# An antibody Fv against a Parabasalia dynein light chain

The binder covered two adjoining surfaces on its target, a dynein light chain from Parabasalia: the largely polar N-terminal tail with the short helix after it, and a mostly hydrophobic patch on a neighbouring helix. All structures and outcomes here were computed, and no affinity was measured.

Target sequence: MASTLNNNEDRIVIVNSDCTPELLERIKAECLYATARLNTHAEMATTLKDKIEALDGKTWNVIVGHNFAANVKHIAEKFVYLYIDQLGFLLFKAQ

Starting Fv: VH: QVQLVQSGAEVKKPGASVKVSCKASGYTFILYNIHWVRQAPGQGLEYMGWINTLDGTTNYAQKFQGRVTMTRDTSISTVYMEVRRLRSDDTAVYYCATSYKKSVVWGQGTLVTVSS VL: DIVMTQSPSSLSASVGDRVTITCRASQNIGNKLHWYQHEPGKAPKLLIYAVSNLQGGVTSRFSGSGSGTDFTLTISTLQPEDFATYYCLQNLNYKNTFGGGTKVDIK

Predicted complex (target, then binder):
């Protein structure tokens, strides 16, 4: 969809997700906050895990980086792989 | 219901400043930027600039560079737009707007009257 | 900033008329051209985005064309609800500029 005004959501590219729209919107927001406020990928991963688990319960796994491949097992509706600019975020809930 | 609610009308003298607020509700504030547009009586729409709600960076139209300041407070989902050194030709209705999903959502407008 | 020159500034037309409104950009803006309808007392309404794409919920009587610097909004069969002021907006490089507007009045 083309927008006539610039938005922060436009920086986000969803590679793959089975999250509900509501959960996905919260994850997008937290990932954007992480890029704006934190300095290292390790800080981002830790903070995102804490934030999403406070929201949706345990156990979430978070990988942040520029260059990775992954194949993971996850609970239904608890998986998202997205980019913000050139930085990848993989979040999923394991049993 | 996505909504932008602006502060009330203001009457100012030339040389003064005005600060208009725009409070967002019904959506995630930092995903969507806030834009400001004005319309003087009998005139067309004039674009003023925008603020990035996530990091607070701004982009002002050249006409307003140096006279306009936009800020935001993420804790209350609110943007502020200030015009300094007001002149009579700054009399206008000022609107905030955001591009939410597939549509543009506008505030109700704030009349600023600048008179001696 | 990019200047958008919109013409005519006003026109009078009857219900059923075909109406054509143009915008010219001071430099090439690619397809970064959008059309808004504005009725007094209401918020502006997006009609057409990226030159020719009809916004959802907008009647197909509206169409857009053009490229580069010259753009046209067409209302194929003017209806009573179409009497309003129309604006083009360019957003190249996240800088926005409205055209001067075209007021469409009943004849």

Residues are numbered sequentially along each chain, not by an antibody scheme. "Heavy-chain" and "light-chain" always refer to the Fv.

In the starting model, the target's tail ran between the two variable domains, with its Thr4 against light-chain residues and its Leu5 to Glu9 against heavy-chain residues. Heavy-chain Ile30 and Leu54 covered the helix patch, made up of target Ala29, Leu32, Tyr33 and Ala36. Each mutant was built on the running best and compared with it.

## The tip of the tail and the helix patch

Heavy-chain Lys102→Val changed a CDR-H3 residue that only grazed target Met1. The mutant was expected to bind about as well as the starting design and was not kept. Valine rested more fully on Met1, suggesting that extra packing at the very tip of the tail was worth little.

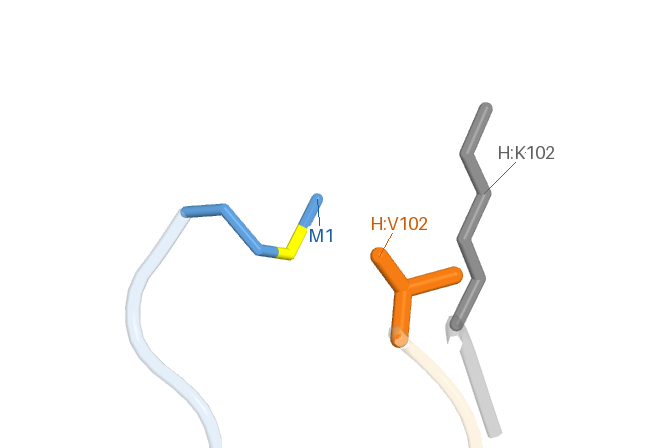
Heavy-chain Lys102→Val beside target Met1, with the old side chain in gray, the new one in orange and the target in blue. In every panel, a dashed line is a polar contact in that particular model; the text goes by what most predictions agree on, which may be fewer bonds.

In CDR-H2, heavy-chain Leu54→Met replaced a leucine lying against target Asn8, Leu32, Tyr33 and Ala36. A far weaker binder was expected, and leucine stayed. Methionine still reached the helix patch but no longer touched Asn8, while nearby binder residues gained contacts. The longer, more flexible side chain may have fitted poorly, though the contacts did not explain so large a drop.

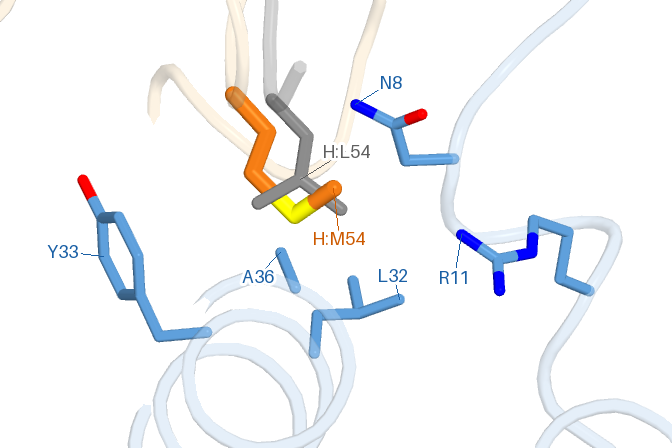
Heavy-chain Leu54→Met with target Asn8, Arg11, Leu32, Tyr33 and Ala36.

## The asparagine stretch

Heavy-chain Thr28→Arg + Asn33→Leu altered two polar CDR-H1 residues. Thr28 had hydrogen-bonded to target Glu25, and Asn33 to target Asn6, Asn7 and Asn8. This mutant was expected to be a far weaker binder and was dropped. It could not be placed reliably on the target, so its contacts were unknown. Losing the Asn33 amide was a plausible cost, but the arginine could also have contributed.

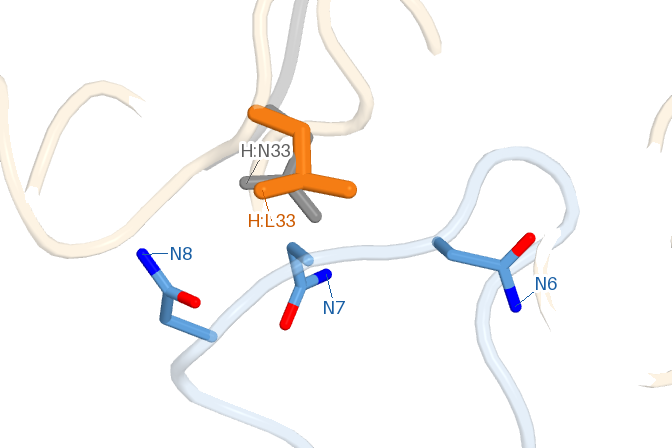
Heavy-chain Asn33→Leu with target Asn6, Asn7 and Asn8.

Heavy-chain Asn33→Ile + Leu54→Trp changed the same hydrogen-bonding asparagine together with the leucine over target Leu32, Tyr33 and Ala36. The expectation was again a much weaker binder, leaving the starting design as the running best. No dependable binding geometry emerged. Isoleucine cannot make side-chain hydrogen bonds and tryptophan may have crowded the helix, but their effects could not be separated.

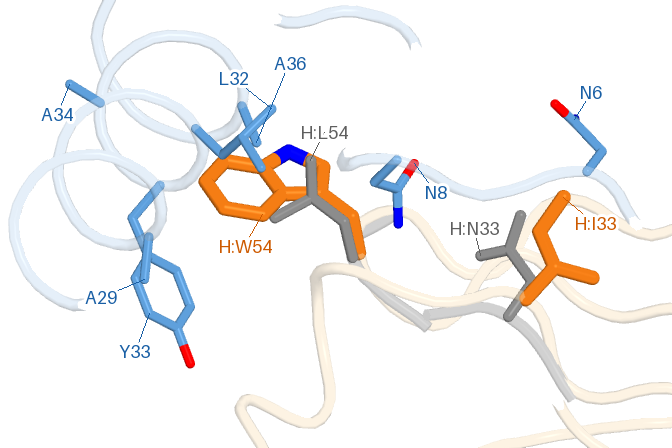
Heavy-chain Asn33→Ile + Leu54→Trp laid onto the earlier design's pose, with target Asn6, Asn8, Ala29, Leu32, Tyr33 and Ala36.

Light-chain Tyr94→Asn replaced a CDR-L3 ring that leaned on target Asn6. The mutant was expected to be a stronger binder and became the running best. The new asparagine kept the Asn6 contact, and heavy-chain Tyr47 now met target Met1. A small amide may have suited this polar stretch better than a bulky ring, although it made no new hydrogen bond to the target.

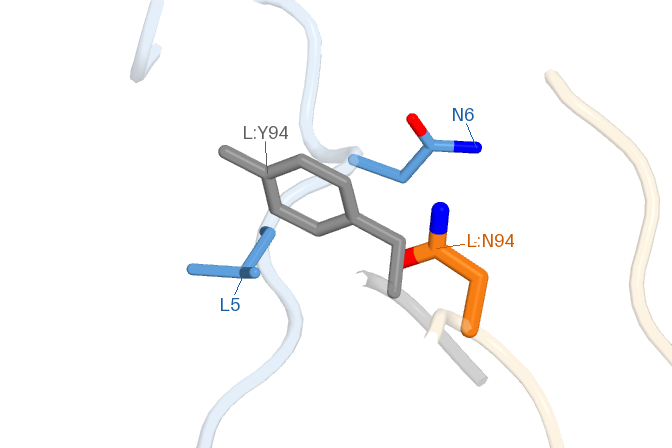
Light-chain Tyr94→Asn with target Leu5 and Asn6.

## The helix patch and CDR-H1

Heavy-chain Leu54→Val + light-chain Gly30→Asn shortened the residue touching target Asn8 and the helix patch, and changed a CDR-L1 glycine with no lasting target contact. The pair was expected to give a stronger binder, and both mutations were carried forward.

Valine held on to target Leu32, Tyr33 and Ala36 but let go of Asn8, while light-chain Asn30 found no stable partner on the target. The Fv also shifted: heavy-chain Asn33 gained a hydrogen bond to target Asn8 and lost its backbone bond to Asn7, heavy-chain His35 traded target Met1 for Leu5, and heavy-chain Tyr47 left Met1. Compact valine may have let the Fv settle better, but neither mutation was tested alone.

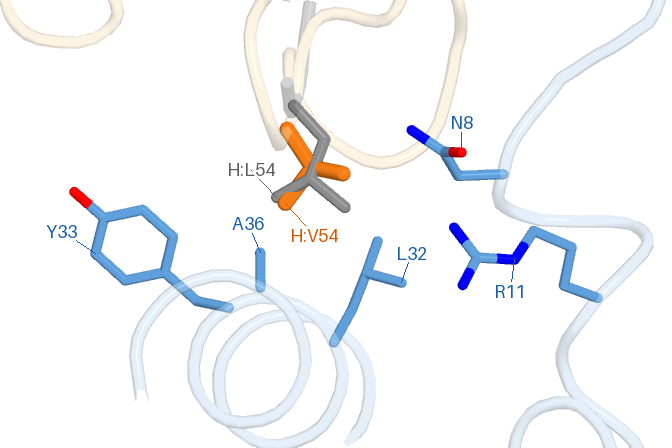
Heavy-chain Leu54→Val with target Asn8, Arg11, Leu32, Tyr33 and Ala36.

Heavy-chain Ile30→Tyr put a ring where isoleucine had nestled among target Ala29, Leu32 and Tyr33, with its backbone bonded to target Asn8. The result was expected to be a far weaker binder and was set aside. Tyrosine preserved the backbone bond but packed only against Tyr33. Heavy-chain Val54 lost its own contact with that residue, and heavy-chain Arg72 came close to the similarly charged target Arg37. The ring probably could not sit in the patch as isoleucine had.

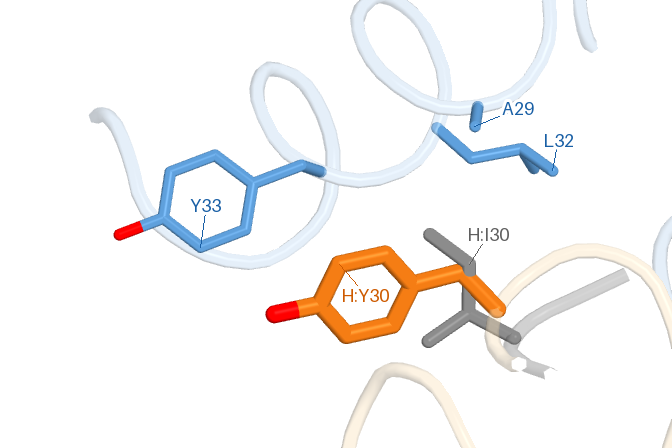
Heavy-chain Ile30→Tyr with target Ala29, Leu32 and Tyr33.

Heavy-chain Asn33→Leu, now on its own, replaced a residue that hydrogen-bonded to target Asn6 and Asn8 and lay against Asn7. A weaker binder was expected, so asparagine remained. Leucine touched the same residues without the hydrogen bonds. As the two side chains are similar in size, the position appeared to need polar pairing more than simple filling.

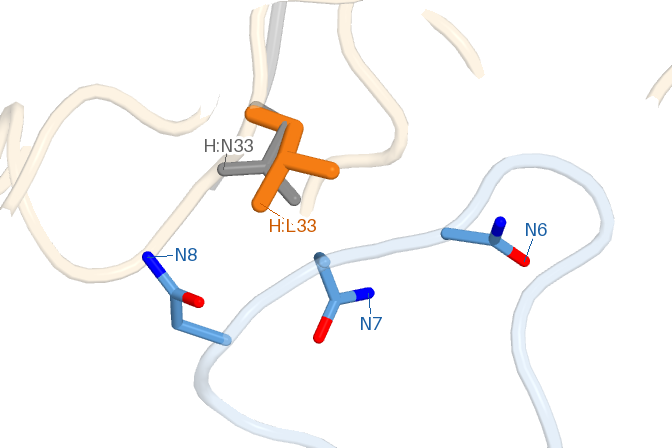
Heavy-chain Asn33→Leu among target Asn6, Asn7 and Asn8.

Heavy-chain Leu31→Phe + light-chain Ser52→Asn came next. Leu31 had made backbone-to-backbone hydrogen bonds with target Asn8 and Glu9 and rested on Glu9, whereas Ser52 had no consistent target contact. Binding was expected to be about the same, and neither mutation was kept. Phenylalanine retained the backbone bonds and spread onto target Glu25, Lys28, Ala29 and Leu32, while light-chain Asn52 stayed uninvolved. Losses along the tail, including a hydrogen bond from heavy-chain His35 to the target Asn6 backbone, may have offset the added packing.

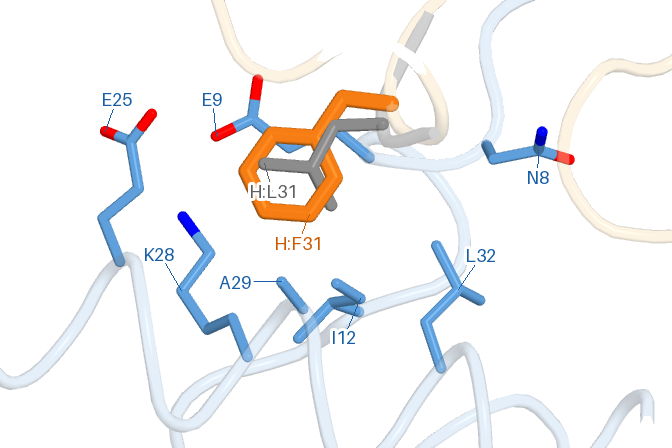
Heavy-chain Leu31→Phe with target Asn8, Glu9, Glu25, Lys28, Ala29 and Leu32.

Heavy-chain Ile30→Leu + Val104→Ile exchanged aliphatic residues at two sites, the first on target Ala29, Leu32 and Tyr33 and the second on target Leu5. Expected to be a far weaker binder, the mutant was discarded. Ile104 still met Leu5, but Leu30 missed target Leu32, and heavy-chain Val54 came away from target Tyr33 and Ala36. The resemblance to the Ile30→Tyr mutant suggested that isoleucine's shape supported packing across the patch, though a cost from Ile104 could not be excluded.

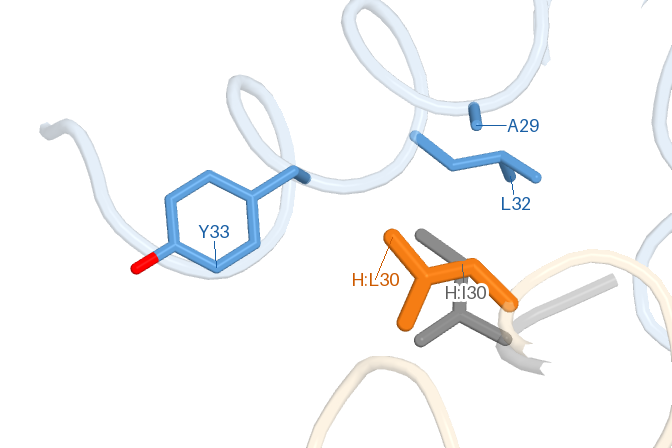
Heavy-chain Ile30→Leu with target Ala29, Leu32 and Tyr33.

## The tail groove and the adjoining helices

Heavy-chain Tyr32→Ala + light-chain Asn91→Arg changed residues on both sides of the tail. Tyr32 had lain against target Asn7 and Glu9, and Asn91 had hydrogen-bonded to the backbone of target Thr4. Together they were expected to make a far weaker binder and were not adopted. Alanine only brushed target Asn7 and Asn8, while arginine bonded to the target Ser3 backbone and lay along Thr4 and Leu5. The lost ring, a large charged residue in the groove, or both could have been responsible.

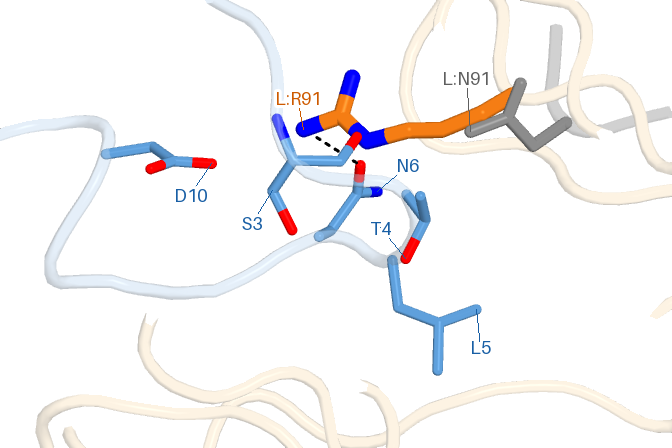
Light-chain Asn91→Arg with target Ser3, Thr4, Leu5, Asn6 and Asp10.

Heavy-chain Leu31→Asp + light-chain Asn96→Leu replaced the leucine paired with the backbone of target Asn8 and Glu9, and an asparagine in faint contact with target Thr4 and Leu5. The running best stood, as this mutant was expected to be a much weaker binder. Its position on the target was too uncertain to assign contacts. Aspartate may have been repelled by target Glu9 and Glu25, but the light-chain mutation's share was unknown.

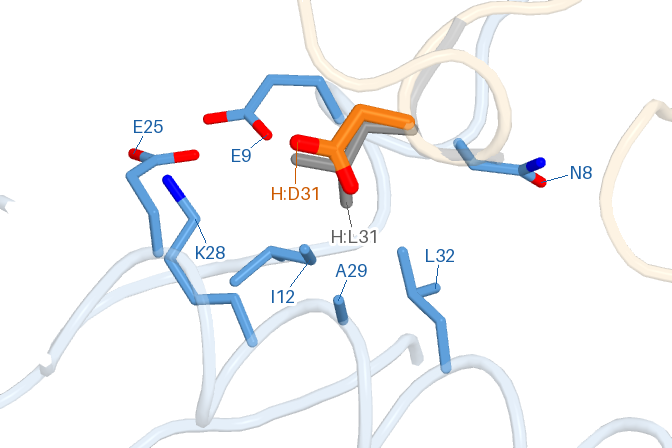
Heavy-chain Leu31→Asp with target Asn8, Glu9, Glu25, Lys28, Ala29 and Leu32.

Heavy-chain Leu31→Tyr + light-chain Tyr49→Met changed the same leucine on target Glu9, along with a framework tyrosine on target Met1. The mutant was expected to be a weaker binder and was not kept. Tyr31 held the backbone bonds, reached target Lys28 and Leu32 and hydrogen-bonded to Glu25, while Met49 touched target Ala2 instead of Met1. The Fv shifted and heavy-chain Thr28 lost its own bond to Glu25, so the new contacts seemed to come at the expense of existing ones. Either mutation could have caused the decline.

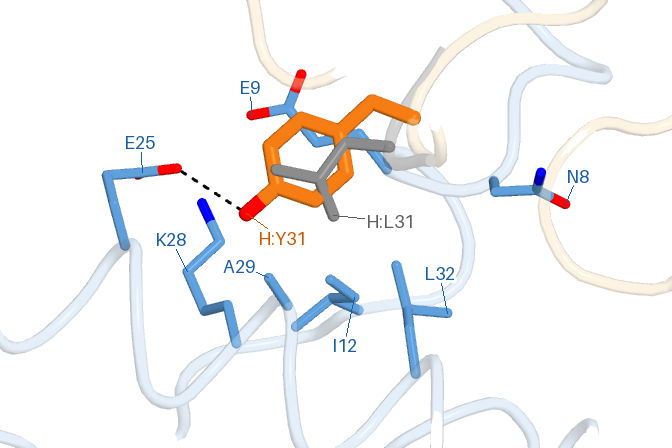
Heavy-chain Leu31→Tyr with target Asn8, Glu9, Glu25, Lys28, Ala29 and Leu32.

Heavy-chain Thr53→Ser + Val104→Thr altered a threonine that skimmed target Asn8 and the valine against target Leu5. A stronger binder was expected, and this became the running best. Both new side chains touched the target only lightly, but target Thr4 gained a hydrogen bond from heavy-chain Ser99 and packing from light-chain Asn91. The benefit was probably indirect, through better seating of the tail, and could not be assigned to either mutation.

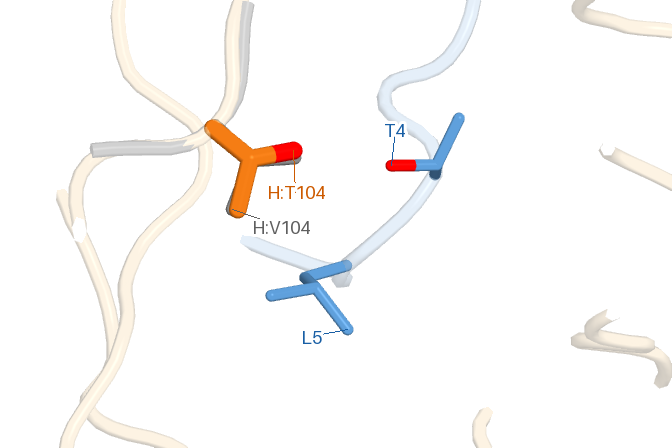
Heavy-chain Val104→Thr with target Thr4 and Leu5.

Heavy-chain Ile30→Ala + Val54→Phe redistributed bulk between the residues that jointly covered target Ala29, Leu32, Tyr33 and Ala36. This mutant was expected to be a far weaker binder and was dropped. It yielded no trustworthy model of the complex. Alanine was perhaps too small for its part of the patch and phenylalanine too large, although neither was tested separately.

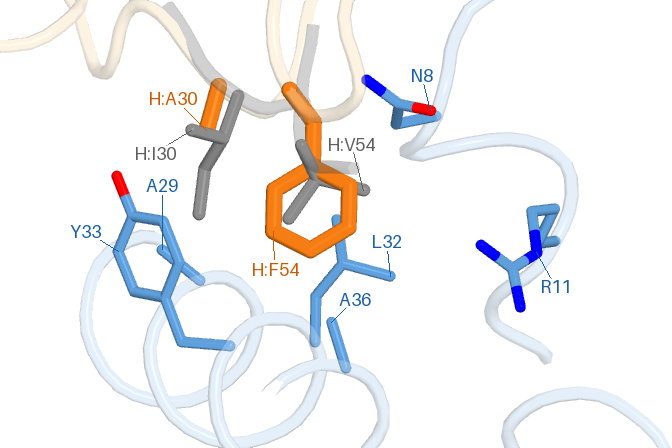
Heavy-chain Ile30→Ala + Val54→Phe with target Asn8, Arg11, Ala29, Leu32, Tyr33 and Ala36.

## The whole interface

The best design overall carried heavy-chain Thr53→Ser + Leu54→Val + Val104→Thr and light-chain Gly30→Asn + Tyr94→Asn. It was expected to be a far stronger binder than the starting Fv, and its interface was predicted with confidence.

Final Fv: VH: QVQLVQSGAEVKKPGASVKVSCKASGYTFILYNIHWVRQAPGQGLEYMGWINSVDGTTNYAQKFQGRVTMTRDTSISTVYMEVRRLRSDDTAVYYCATSYKKSTVWGQGTLVTVSS VL: DIVMTQSPSSLSASVGDRVTITCRASQNINNKLHWYQHEPGKAPKLLIYAVSNLQGGVTSRFSGSGSGTDFTLTISTLQPEDFATYYCLQNLNNKNTFGGGTKVDIK

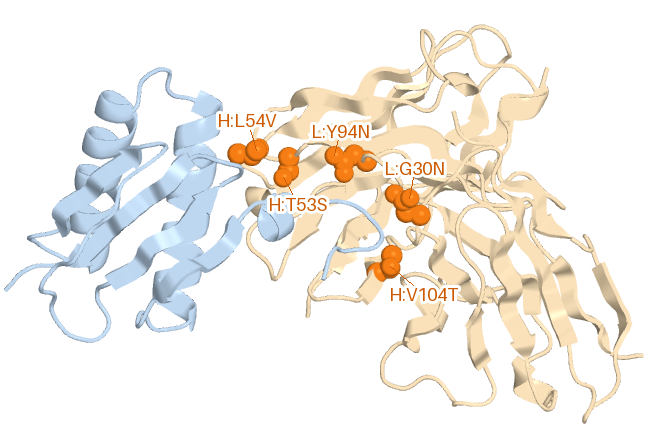
The final complex, with the target in pale blue, the binder in pale orange and the side chains that differ from the start as orange spheres.

Along the target's tail, the predictions favored mostly compact, polar partners. Heavy-chain Ser99 and light-chain Tyr36, Asn91 and Asn96 hydrogen-bonded to target Thr4, while heavy-chain Asn33, His35 and Asn52 bonded to the asparagine stretch, with the heavy-chain Tyr32 ring alongside. Asparagine was preferred over leucine at heavy-chain 33 and over tyrosine at light-chain 94, and heavy-chain Ser53 and Thr104 were favored as a pair.

On the helix patch, they favored β-branched aliphatic side chains, heavy-chain Ile30 and Val54, with heavy-chain Thr28 bonded to target Glu25 nearby. Heavy-chain 31 paired with the target through its backbone and accepted leucine or phenylalanine.

The predictions argued against tyrosine at heavy-chain 30, methionine at heavy-chain 54 and hydrophobic replacements for heavy-chain Asn33. Less certainly, since they appeared only in double mutants, they also disfavored leucine or alanine at heavy-chain 30, aromatics at heavy-chain 54, aspartate at heavy-chain 31 and arginine at light-chain 91. Added contact alone brought no predicted gain when the existing hydrogen bonds or the fit on the patch were lost.